Side-chain replacements in an antibody Fv against SAHV_0999

The target was the UPF0738 protein SAHV_0999 from Staphylococcus aureus.

Target sequence: MRLYINEIKIKDDILYCYTEDSIKGLSEVGQMLVDSDNYAFAYTLDDGKAYAYLIFVQETWTMLHENTTKKIIINDELELTEFHQELTYILDNIKGNNNYGKEFVATVEETFDIE

Starting Fv, with VH and VL each numbered sequentially: VH: QVQLVQSGAEVKKPGASVKVSCKAFGYTFRRFQDHWVRQAPGQGLEWVGWIQPFKDRKRYAQKFQGRVTMTRDTSISTAYMELSRLRSDDTAVYYCARTDIIEIGSKMSWGQGTMVTVSS VL: DIQMTQSPSSVSASVGDRVTIACQASQYIDDFFNWYQQRPGKAPQLLIYKASSLNSGVPSRFSGSGSGTDFTLTINSLQPEDFATYYCQQSYMMLVTFGGGTKLEIK

Computed backbone of the complex, before any changes:
Amino acid sequence: MRLYINEIKIKDDILYCYTEDSIKGLSEVGQMLVDSDNYAFAYTLDDGKAYAYLIFVQETWTMLHENTTKKIIINDELELTEFHQELTYILDNIKGNNNYGKEFVATVEETFDIE
Amino acid sequence: QVQLVQSGAEVKKPGASVKVSCKAFGYTFRRFQDHWVRQAPGQGLEWVGWIQPFKDRKRYAQKFQGRVTMTRDTSISTAYMELSRLRSDDTAVYYCARTDIIEIGSKMSWGQGTMVTVSS
Amino acid sequence: DIQMTQSPSSVSASVGDRVTIACQASQYIDDFFNWYQQRPGKAPQLLIYKASSLNSGVPSRFSGSGSGTDFTLTINSLQPEDFATYYCQQSYMMLVTFGGGTKLEIK
């Protein structure tokens, strides 16, 4: 199940991210995956039986890049404790890796200011 | 493009161990996730497990827990699968399949396969 | 573990025929689902990813459909080079499970 983040608000040391879908009963798994076809990152959650994916579309990336030290809280109820470590790992894996697709890689490198 | 080259065929006796290698050649080989898949003669594909470097993540199929060890040497872009306490029904072609990307819906490049024969 | 039930296990067809292969997951897997083709003596090759997206270089006579638990591979206008075994595969639980395979034989 894909749960799209469609709003991010900054307050103090926290990024408050919102999805229109309920996240009740979901806890973090913490692995992040790439959806290169849709220009998105997926953070894994589960309910003990099946996975759900928090989708961070391209529109959210500048806010994520600018706020790497802030806690991530979803729908005011779930902190993503592995988010920044996973994003760092994903960005390092994407850097110069044209197996993701040249246009995708270029977009990520530009957005996240990767050299 | 990534090209995967596996180590050569092996003949082993029951009770022995085998270690198969999978080396990437190509213009880009970065942090990668390796899958190992085997195919007994005339049979279907059977997933053995995967390994990736971040947080020493690895997963093995339940059937192979306790007998398989997956390792890697990123300095030479090589992954390894070691299977211990071999039995005759471990006779198969062992494929490495590599994702150089951490993608939803895994796209994989496959090695040529390594035939492992276990016979007395 | 998620079981992938593939049917039929084999099919014989003529060049030009339309062939349909089914795969059913034991649990909901969304579109975390791929189709592979394996020609005799060769490693498997990706045909379709995310249930319906054709991999680069795959002829348009191949198509995939479905989501959730029920998936279908269709080959329109079967060609001689389509003689192969076809495998479905899921990665929803961060584990990989293959279906039992469908051997396609040309009459």

Nothing here was measured experimentally; all structures and binding effects were computed predictions.

Variant 1. VH R30→D/E103→I left predicted affinity about the same as in the starting design. In CDR-H3, VH E103 had hydrogen-bonded to target S36 while lying near the like-charged target D35. Isoleucine gave up both the bonds and the repulsion to rest against target V34 and Y100, possibly an even trade. In CDR-H1, VH R30 had only grazed target D92, and aspartate found no steady partner. The starting design remained the running best.

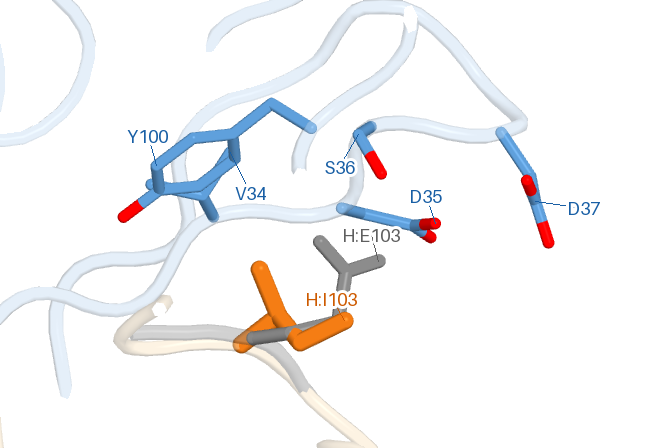
VH E103→I near target V34, D35, S36 and Y100, with the old side chain gray, the new one orange and target residues blue. These views use one predicted model apiece and draw its polar contacts as dashes; the text follows the consensus of the predictions, so the two can differ.

Variant 2. VH R30→Y/I104→W with VL Y92→L ranked level with the running best. VH W104 spread across target R2, L33, D35, A42 and Y53 but lacked the isoleucine's backbone hydrogen bond to target V34. In CDR-L3, VL L92 lost the tyrosine's packing and hydrogen bonds with target Y51 and Y53, while VH Y30 stayed marginal. The broader tryptophan contact may have offset these losses. Nothing was carried forward.

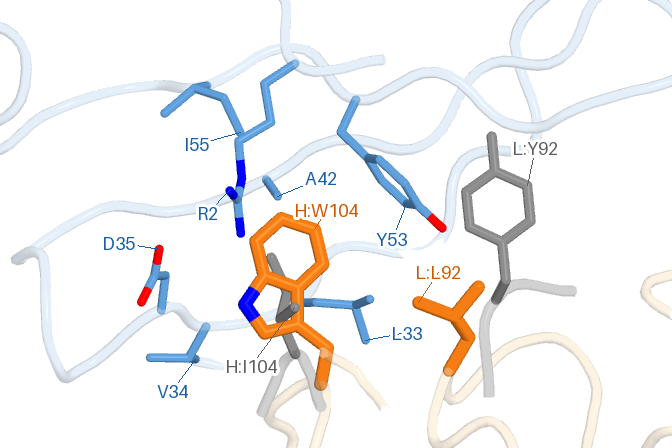
VH I104→W and VL Y92→L with target R2, L33, V34, D35 and Y53.

Variant 3. VH I101→A/I102→L/E103→I was neither favored nor disfavored by the calculation. VH A101 still reached target N99 and Y100. VH L102 kept the backbone bond to target V34 and the packing against target Y89 and I90, though not against L33 or N93. VH I103 exchanged the bonds to target S36 for contact with target Y100. The loop seemed to tolerate these nonpolar replacements, and the running best stood.

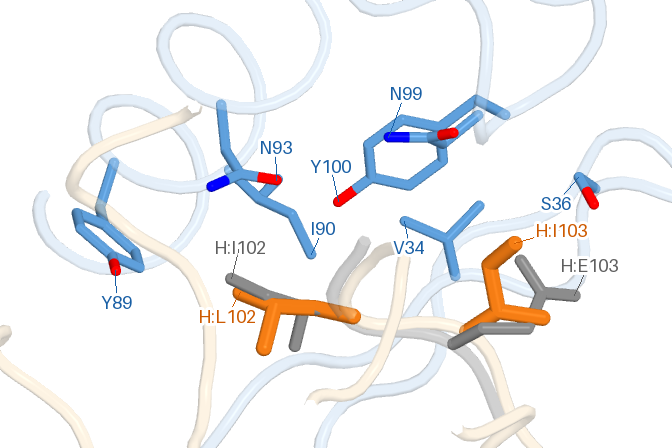
VH I102→L/E103→I among target V34, S36, Y89, I90 and Y100.

Variant 4. VH I102→N/I104→L with VL M94→W had higher predicted affinity and became the running best. Where VL M94 had touched target Q31 and Y51, tryptophan lay along target D46, G48, K49, A50 and Y51 and bonded backbone to backbone with K49. VH N102 lost some nonpolar contact but hydrogen-bonded to target N93, and VH L104 met target D35 and Y53 instead of L33. Both kept their backbone bonds to target V34. The pose also shifted, moving the VH R31 salt bridge from target D92 to E86, and no single replacement could be credited.

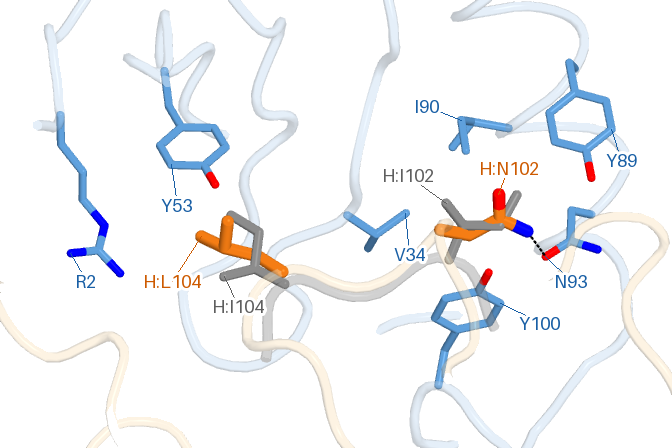
VH I102→N/I104→L with target V34, Y53, Y89, I90 and N93.

Variant 5. VH R30→D with VL M93→A ranked better than the running best. VH R30 had only brushed target Y89 and N93, whereas the shorter aspartate settled against Y89, and VH N102 gained a hydrogen bond to the same tyrosine. VL A93 gave up most of the methionine's contact with target K49. A closer fit around target Y89 was a plausible cause, although neither replacement was tested alone. Both were kept.

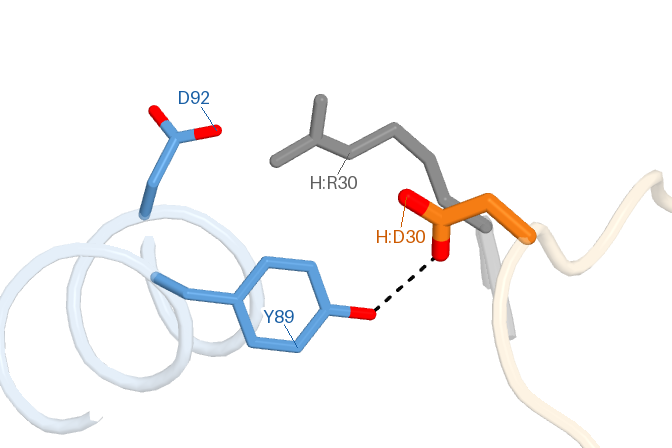
VH R30→D beside target Y89 and D92.

Variant 6. VL Y92→W made no appreciable difference to predicted affinity. The tyrosine had rested on target A50, and the larger ring lay on target M1 instead. New hydrogen bonds from VH Q1 to target N99 and VH Q52 to target Y51 may have balanced the loss of the VH D30 and N102 contacts with target Y89. Tyrosine was retained.

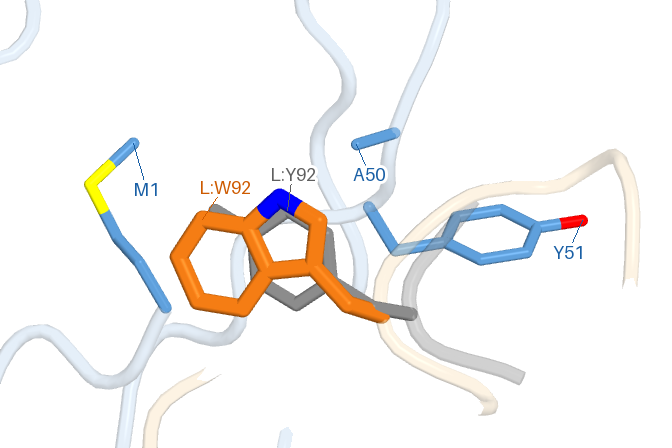
VL Y92→W near target M1, A50 and Y51.

Variant 7. VH Q52→M/L104→I was inferior by the score and was dropped. At VH 52, in CDR-H2, either side chain only skimmed target Q31 and Y51. VH I104 kept the leucine's contacts with target V34, D35 and Y53 and added L33, while VH F54 came away from target E86. These contacts did not clearly explain the decline.

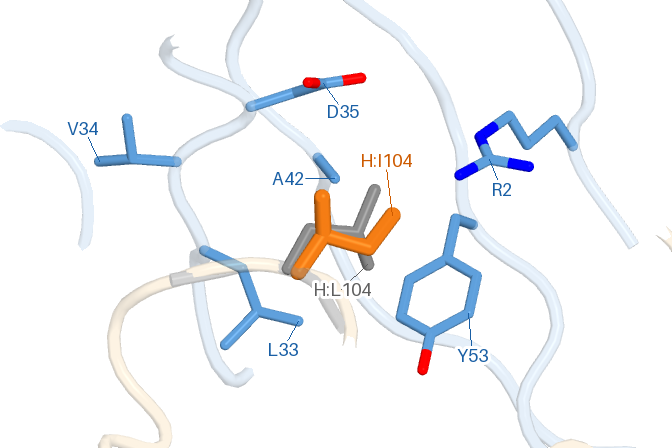
VH L104→I with target L33, V34, D35 and Y53.

Variant 8. VH Q52→D ranked about the same as the running best and was not adopted. Glutamine had lightly touched target Q31 and Y51, and aspartate just reached Q31. VH F54 lost its packing against target V29, G30 and Q31, perhaps compensated by new contacts, including VH I101 with target Q31 and VL Y92 with target M1.

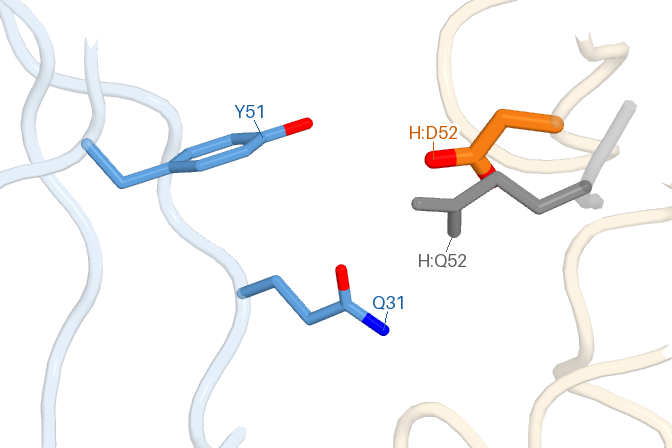
VH Q52→D beside target Q31 and Y51.

Variant 9. With VH F54→K, the Fv was expected to be a weaker binder. The CDR-H2 phenylalanine had covered target V29, G30, Q31 and E86, whereas lysine made only a salt bridge to E86. Neighboring VH K55 also lost its hydrogen bond to the backbone of target V29. This single replacement suggested that a flat ring suited the patch better than an added charge pair, and phenylalanine stayed.

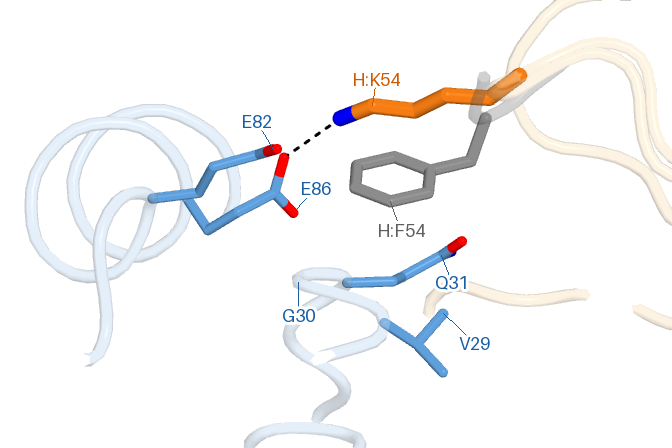
VH F54→K with target V29, G30, Q31 and E86.

Variant 10. VH N102→L was favored by the calculation and entered the running best. Asparagine had hydrogen-bonded to target Y89 and N93 and touched I90. Leucine nestled among target L33, Y89 and I90, kept the backbone bond to target V34 and added one to target Y100. Next to it, VH I101 gained packing against target N99 and Y100. The largely nonpolar site apparently preferred an aliphatic occupant to an amide.

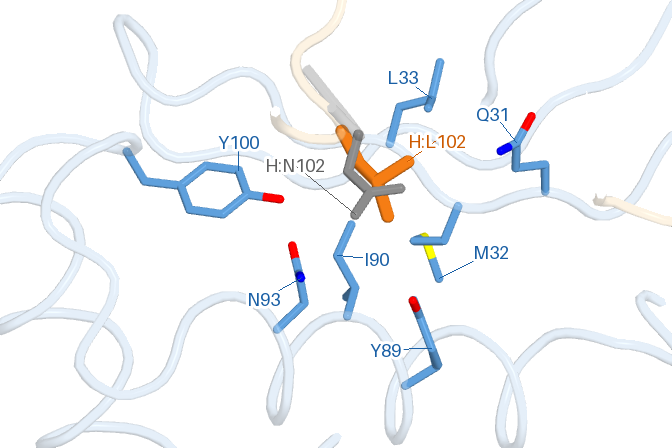
VH N102→L among target L33, Y89, I90, N93 and Y100.

Variant 11. VH K58→T/E103→I lowered predicted affinity and was set aside. VH 58 had no lasting target contact before or after. VH I103 escaped the acidic target D35 and D37 and touched Y100, but could not make the glutamate's hydrogen bonds to target S36. VH F54 also lost contact with target V29, G30 and E86. Either loss may have outweighed the relief of repulsion.

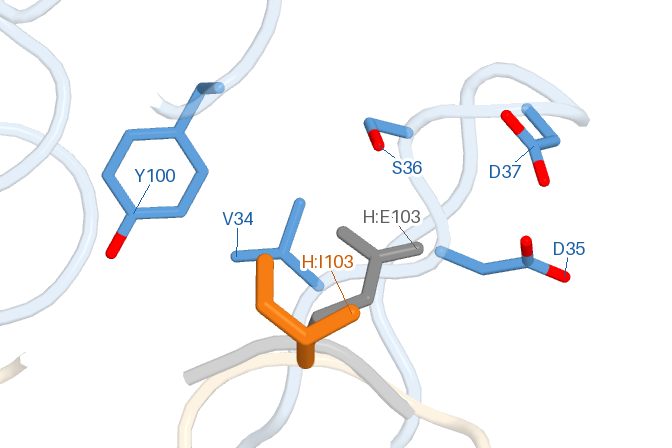
VH E103→I near target D35, S36, D37 and Y100.

Variant 12. VH Y27→N/E103→Q ranked worse than the running best. VH Q103 removed the negative charge while still hydrogen-bonding to target S36, and it also bonded to the backbone of target V34. In CDR-H1, the shorter VH N27 lost the tyrosine's hydrogen bond to target N97, and elsewhere VH L102 slipped off target L33. Those losses may have dominated, but the two replacements could not be separated. Neither was kept.

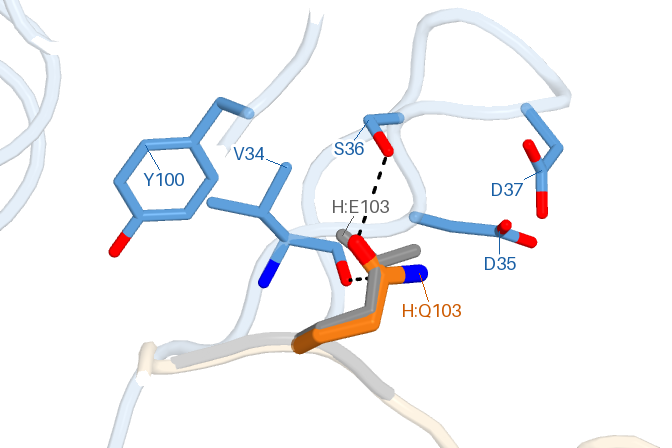
VH E103→Q with target V34, D35, S36 and D37.

Variant 13. The calculation disfavored VH I101→A/E103→I, so the running best was unchanged. VH A101 lost the isoleucine's packing against target N99 and Y100 and made only a backbone bond to target Q31. VH I103 again traded target S36 for Y100, and the salt bridge from VH R31 to target E86 disappeared. Both replacements had been tolerated in variant 3, so their cost seemed to depend on the surrounding sequence and pose.

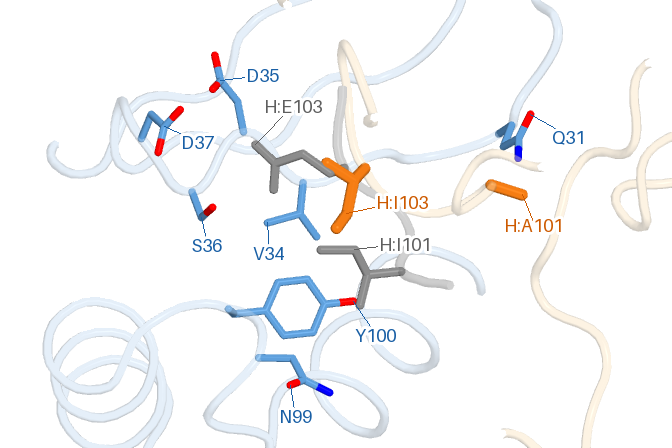
VH I101→A/E103→I with target Q31, S36, N99 and Y100.

Variant 14. VH L102→N/E103→I was superior by the score and became the running best. The CDR-H3 contacts shifted by one residue. VH I101 took over the site at target L33 and I90, with a backbone bond to target V34. VH N102 left that site and assumed the glutamate's hydrogen bonds to target S36, without its charge. VH I103 paired with the backbone of target V34 and lay against D37, while VH Y27 gained a hydrogen bond to target N93. Asparagine had ranked below leucine in variant 10, and no earlier variant containing VH I103 had improved, so the pair probably worked together through this new register.

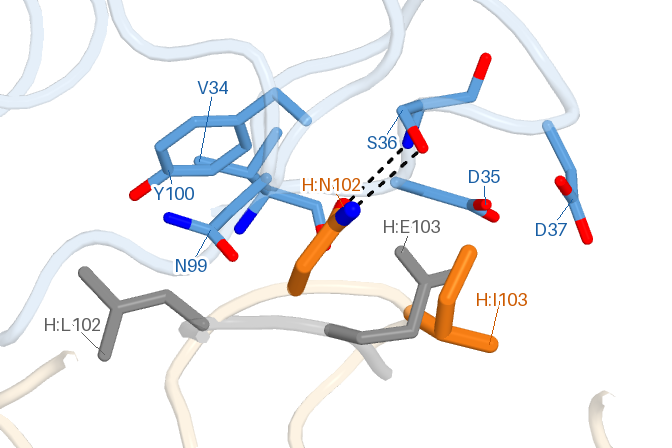
VH L102→N/E103→I near target V34, S36, D37 and Y100, with the old binder laid onto the new pose.

Variant 15. VH W50→M with VL W94→S was about equal by the score and was not carried forward. VH 50 remained at the fringe of target Y51. VL S94 lost much of the tryptophan's broad packing, but kept contact with target Y51 and the backbone bond to target K49, adding another hydrogen bond to that backbone. VL Y92 also gained a backbone bond to target Y51. Polar contacts apparently could stand in for the large ring.

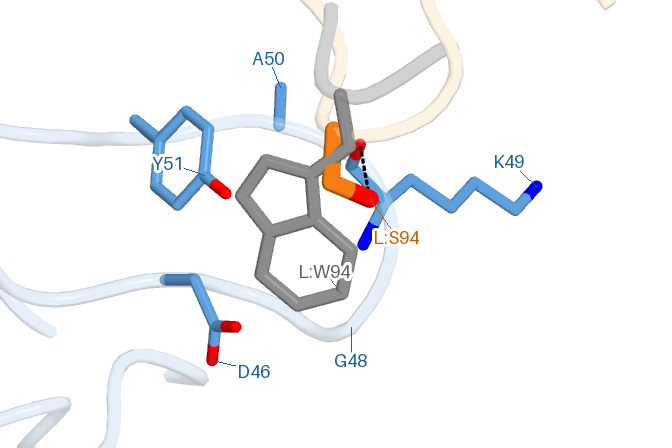
VL W94→S along target D46, G48, K49, A50 and Y51.

Variant 16. For VH I101→A/N102→L with VL A93→S, predicted affinity was far lower. VH I101 had engaged target L33, V34, I90 and Y100, but alanine held no steady contact. VH L102 abandoned target S36 for the site at target L33, Y89 and I90, and VH Y27 lost its hydrogen bonds to target N93 and N97. The loop appeared to have reverted to its earlier register, and a new bond from VL S93 to the backbone of target K49 did not make up for it. All three were discarded.

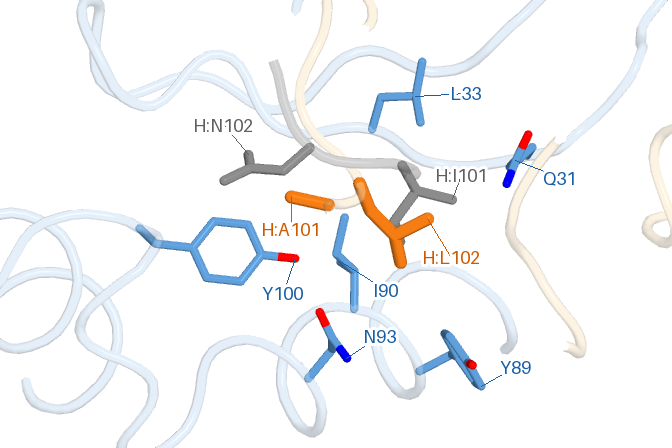
VH I101→A/N102→L near target L33, Y89, I90 and Y100, with the old binder overlaid on the new pose.

Variant 17. VH F29→Y/N102→L ranked far worse and was also discarded. VH F29 had sat against target Y89, I90 and N93, whereas tyrosine made no lasting contact. VH L102 again left target S36, this time for Y89 and N93, and VH Y27 again lost its bonds to target N93 and N97. The added hydroxyl may have fitted poorly, or leucine may have displaced the ring. Both large declines shared VH N102→L, which implicated it without isolating it.

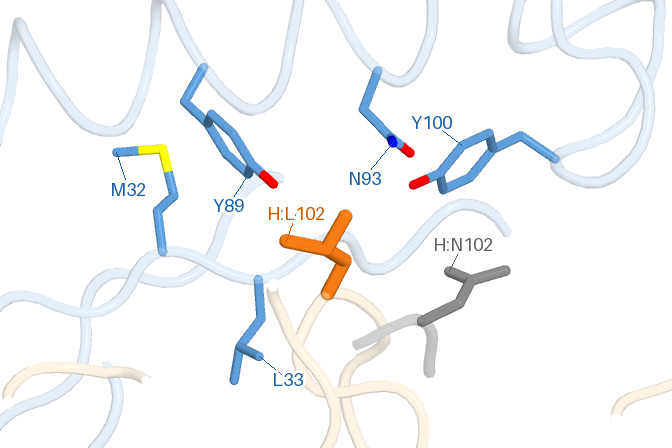
VH N102→L near target L33, Y89, N93 and Y100, with the old binder superposed on the new pose.

The overall best was variant 14, which carried VH R30→D/I102→N/E103→I/I104→L and VL M93→A/M94→W. It ranked far better than the starting design, and its interface was predicted with confidence.

Final Fv: VH: QVQLVQSGAEVKKPGASVKVSCKAFGYTFDRFQDHWVRQAPGQGLEWVGWIQPFKDRKRYAQKFQGRVTMTRDTSISTAYMELSRLRSDDTAVYYCARTDINILGSKMSWGQGTMVTVSS VL: DIQMTQSPSSVSASVGDRVTIACQASQYIDDFFNWYQQRPGKAPQLLIYKASSLNSGVPSRFSGSGSGTDFTLTINSLQPEDFATYYCQQSYAWLVTFGGGTKLEIK

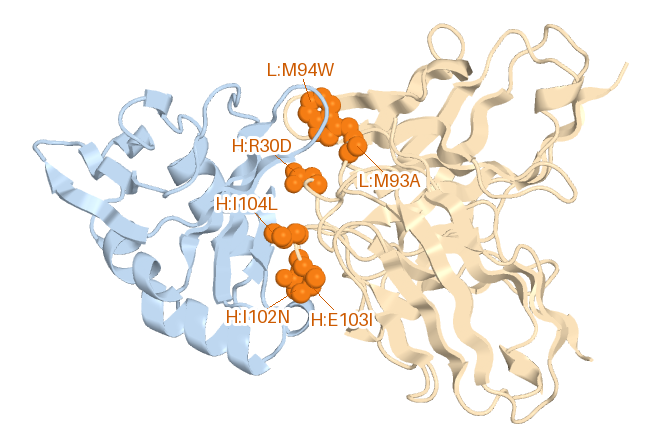
The whole final complex, with the target pale blue, the binder pale orange and side chains that differ from the start as orange spheres.

The predictions favored a CDR-H3 whose backbone paired with target V34, with an aliphatic side chain at target L33 and I90 and a neutral hydrogen-bonding one at target S36, between the acidic D35 and D37. VH I101 and N102 filled those roles, followed by the nonpolar VH I103 and L104. Around this core, the favored design placed aromatic VH Y27 at target N93 and N97, VH F29 and the short VH D30 at target Y89, and VH F54 at target G30 and Q31. VL 94 held the backbone of target K49 as either tryptophan or serine. Salt bridges joined VH R31 and K55 to target E86 and E82, VL D30 and D31 to target R2, and VL K50 to target D37, though none of those binder residues was varied.

The predictions argued against trading the VH F54 ring for lysine and, in the later designs, against leaving target S36 without a partner. Once the loop had shifted, they strongly disfavored leucine at VH 102 together with either alanine at VH 101 or tyrosine at VH 29. The preferred side chain at VH 102 appeared to depend on what it faced: leucine at the nonpolar site, asparagine at target S36.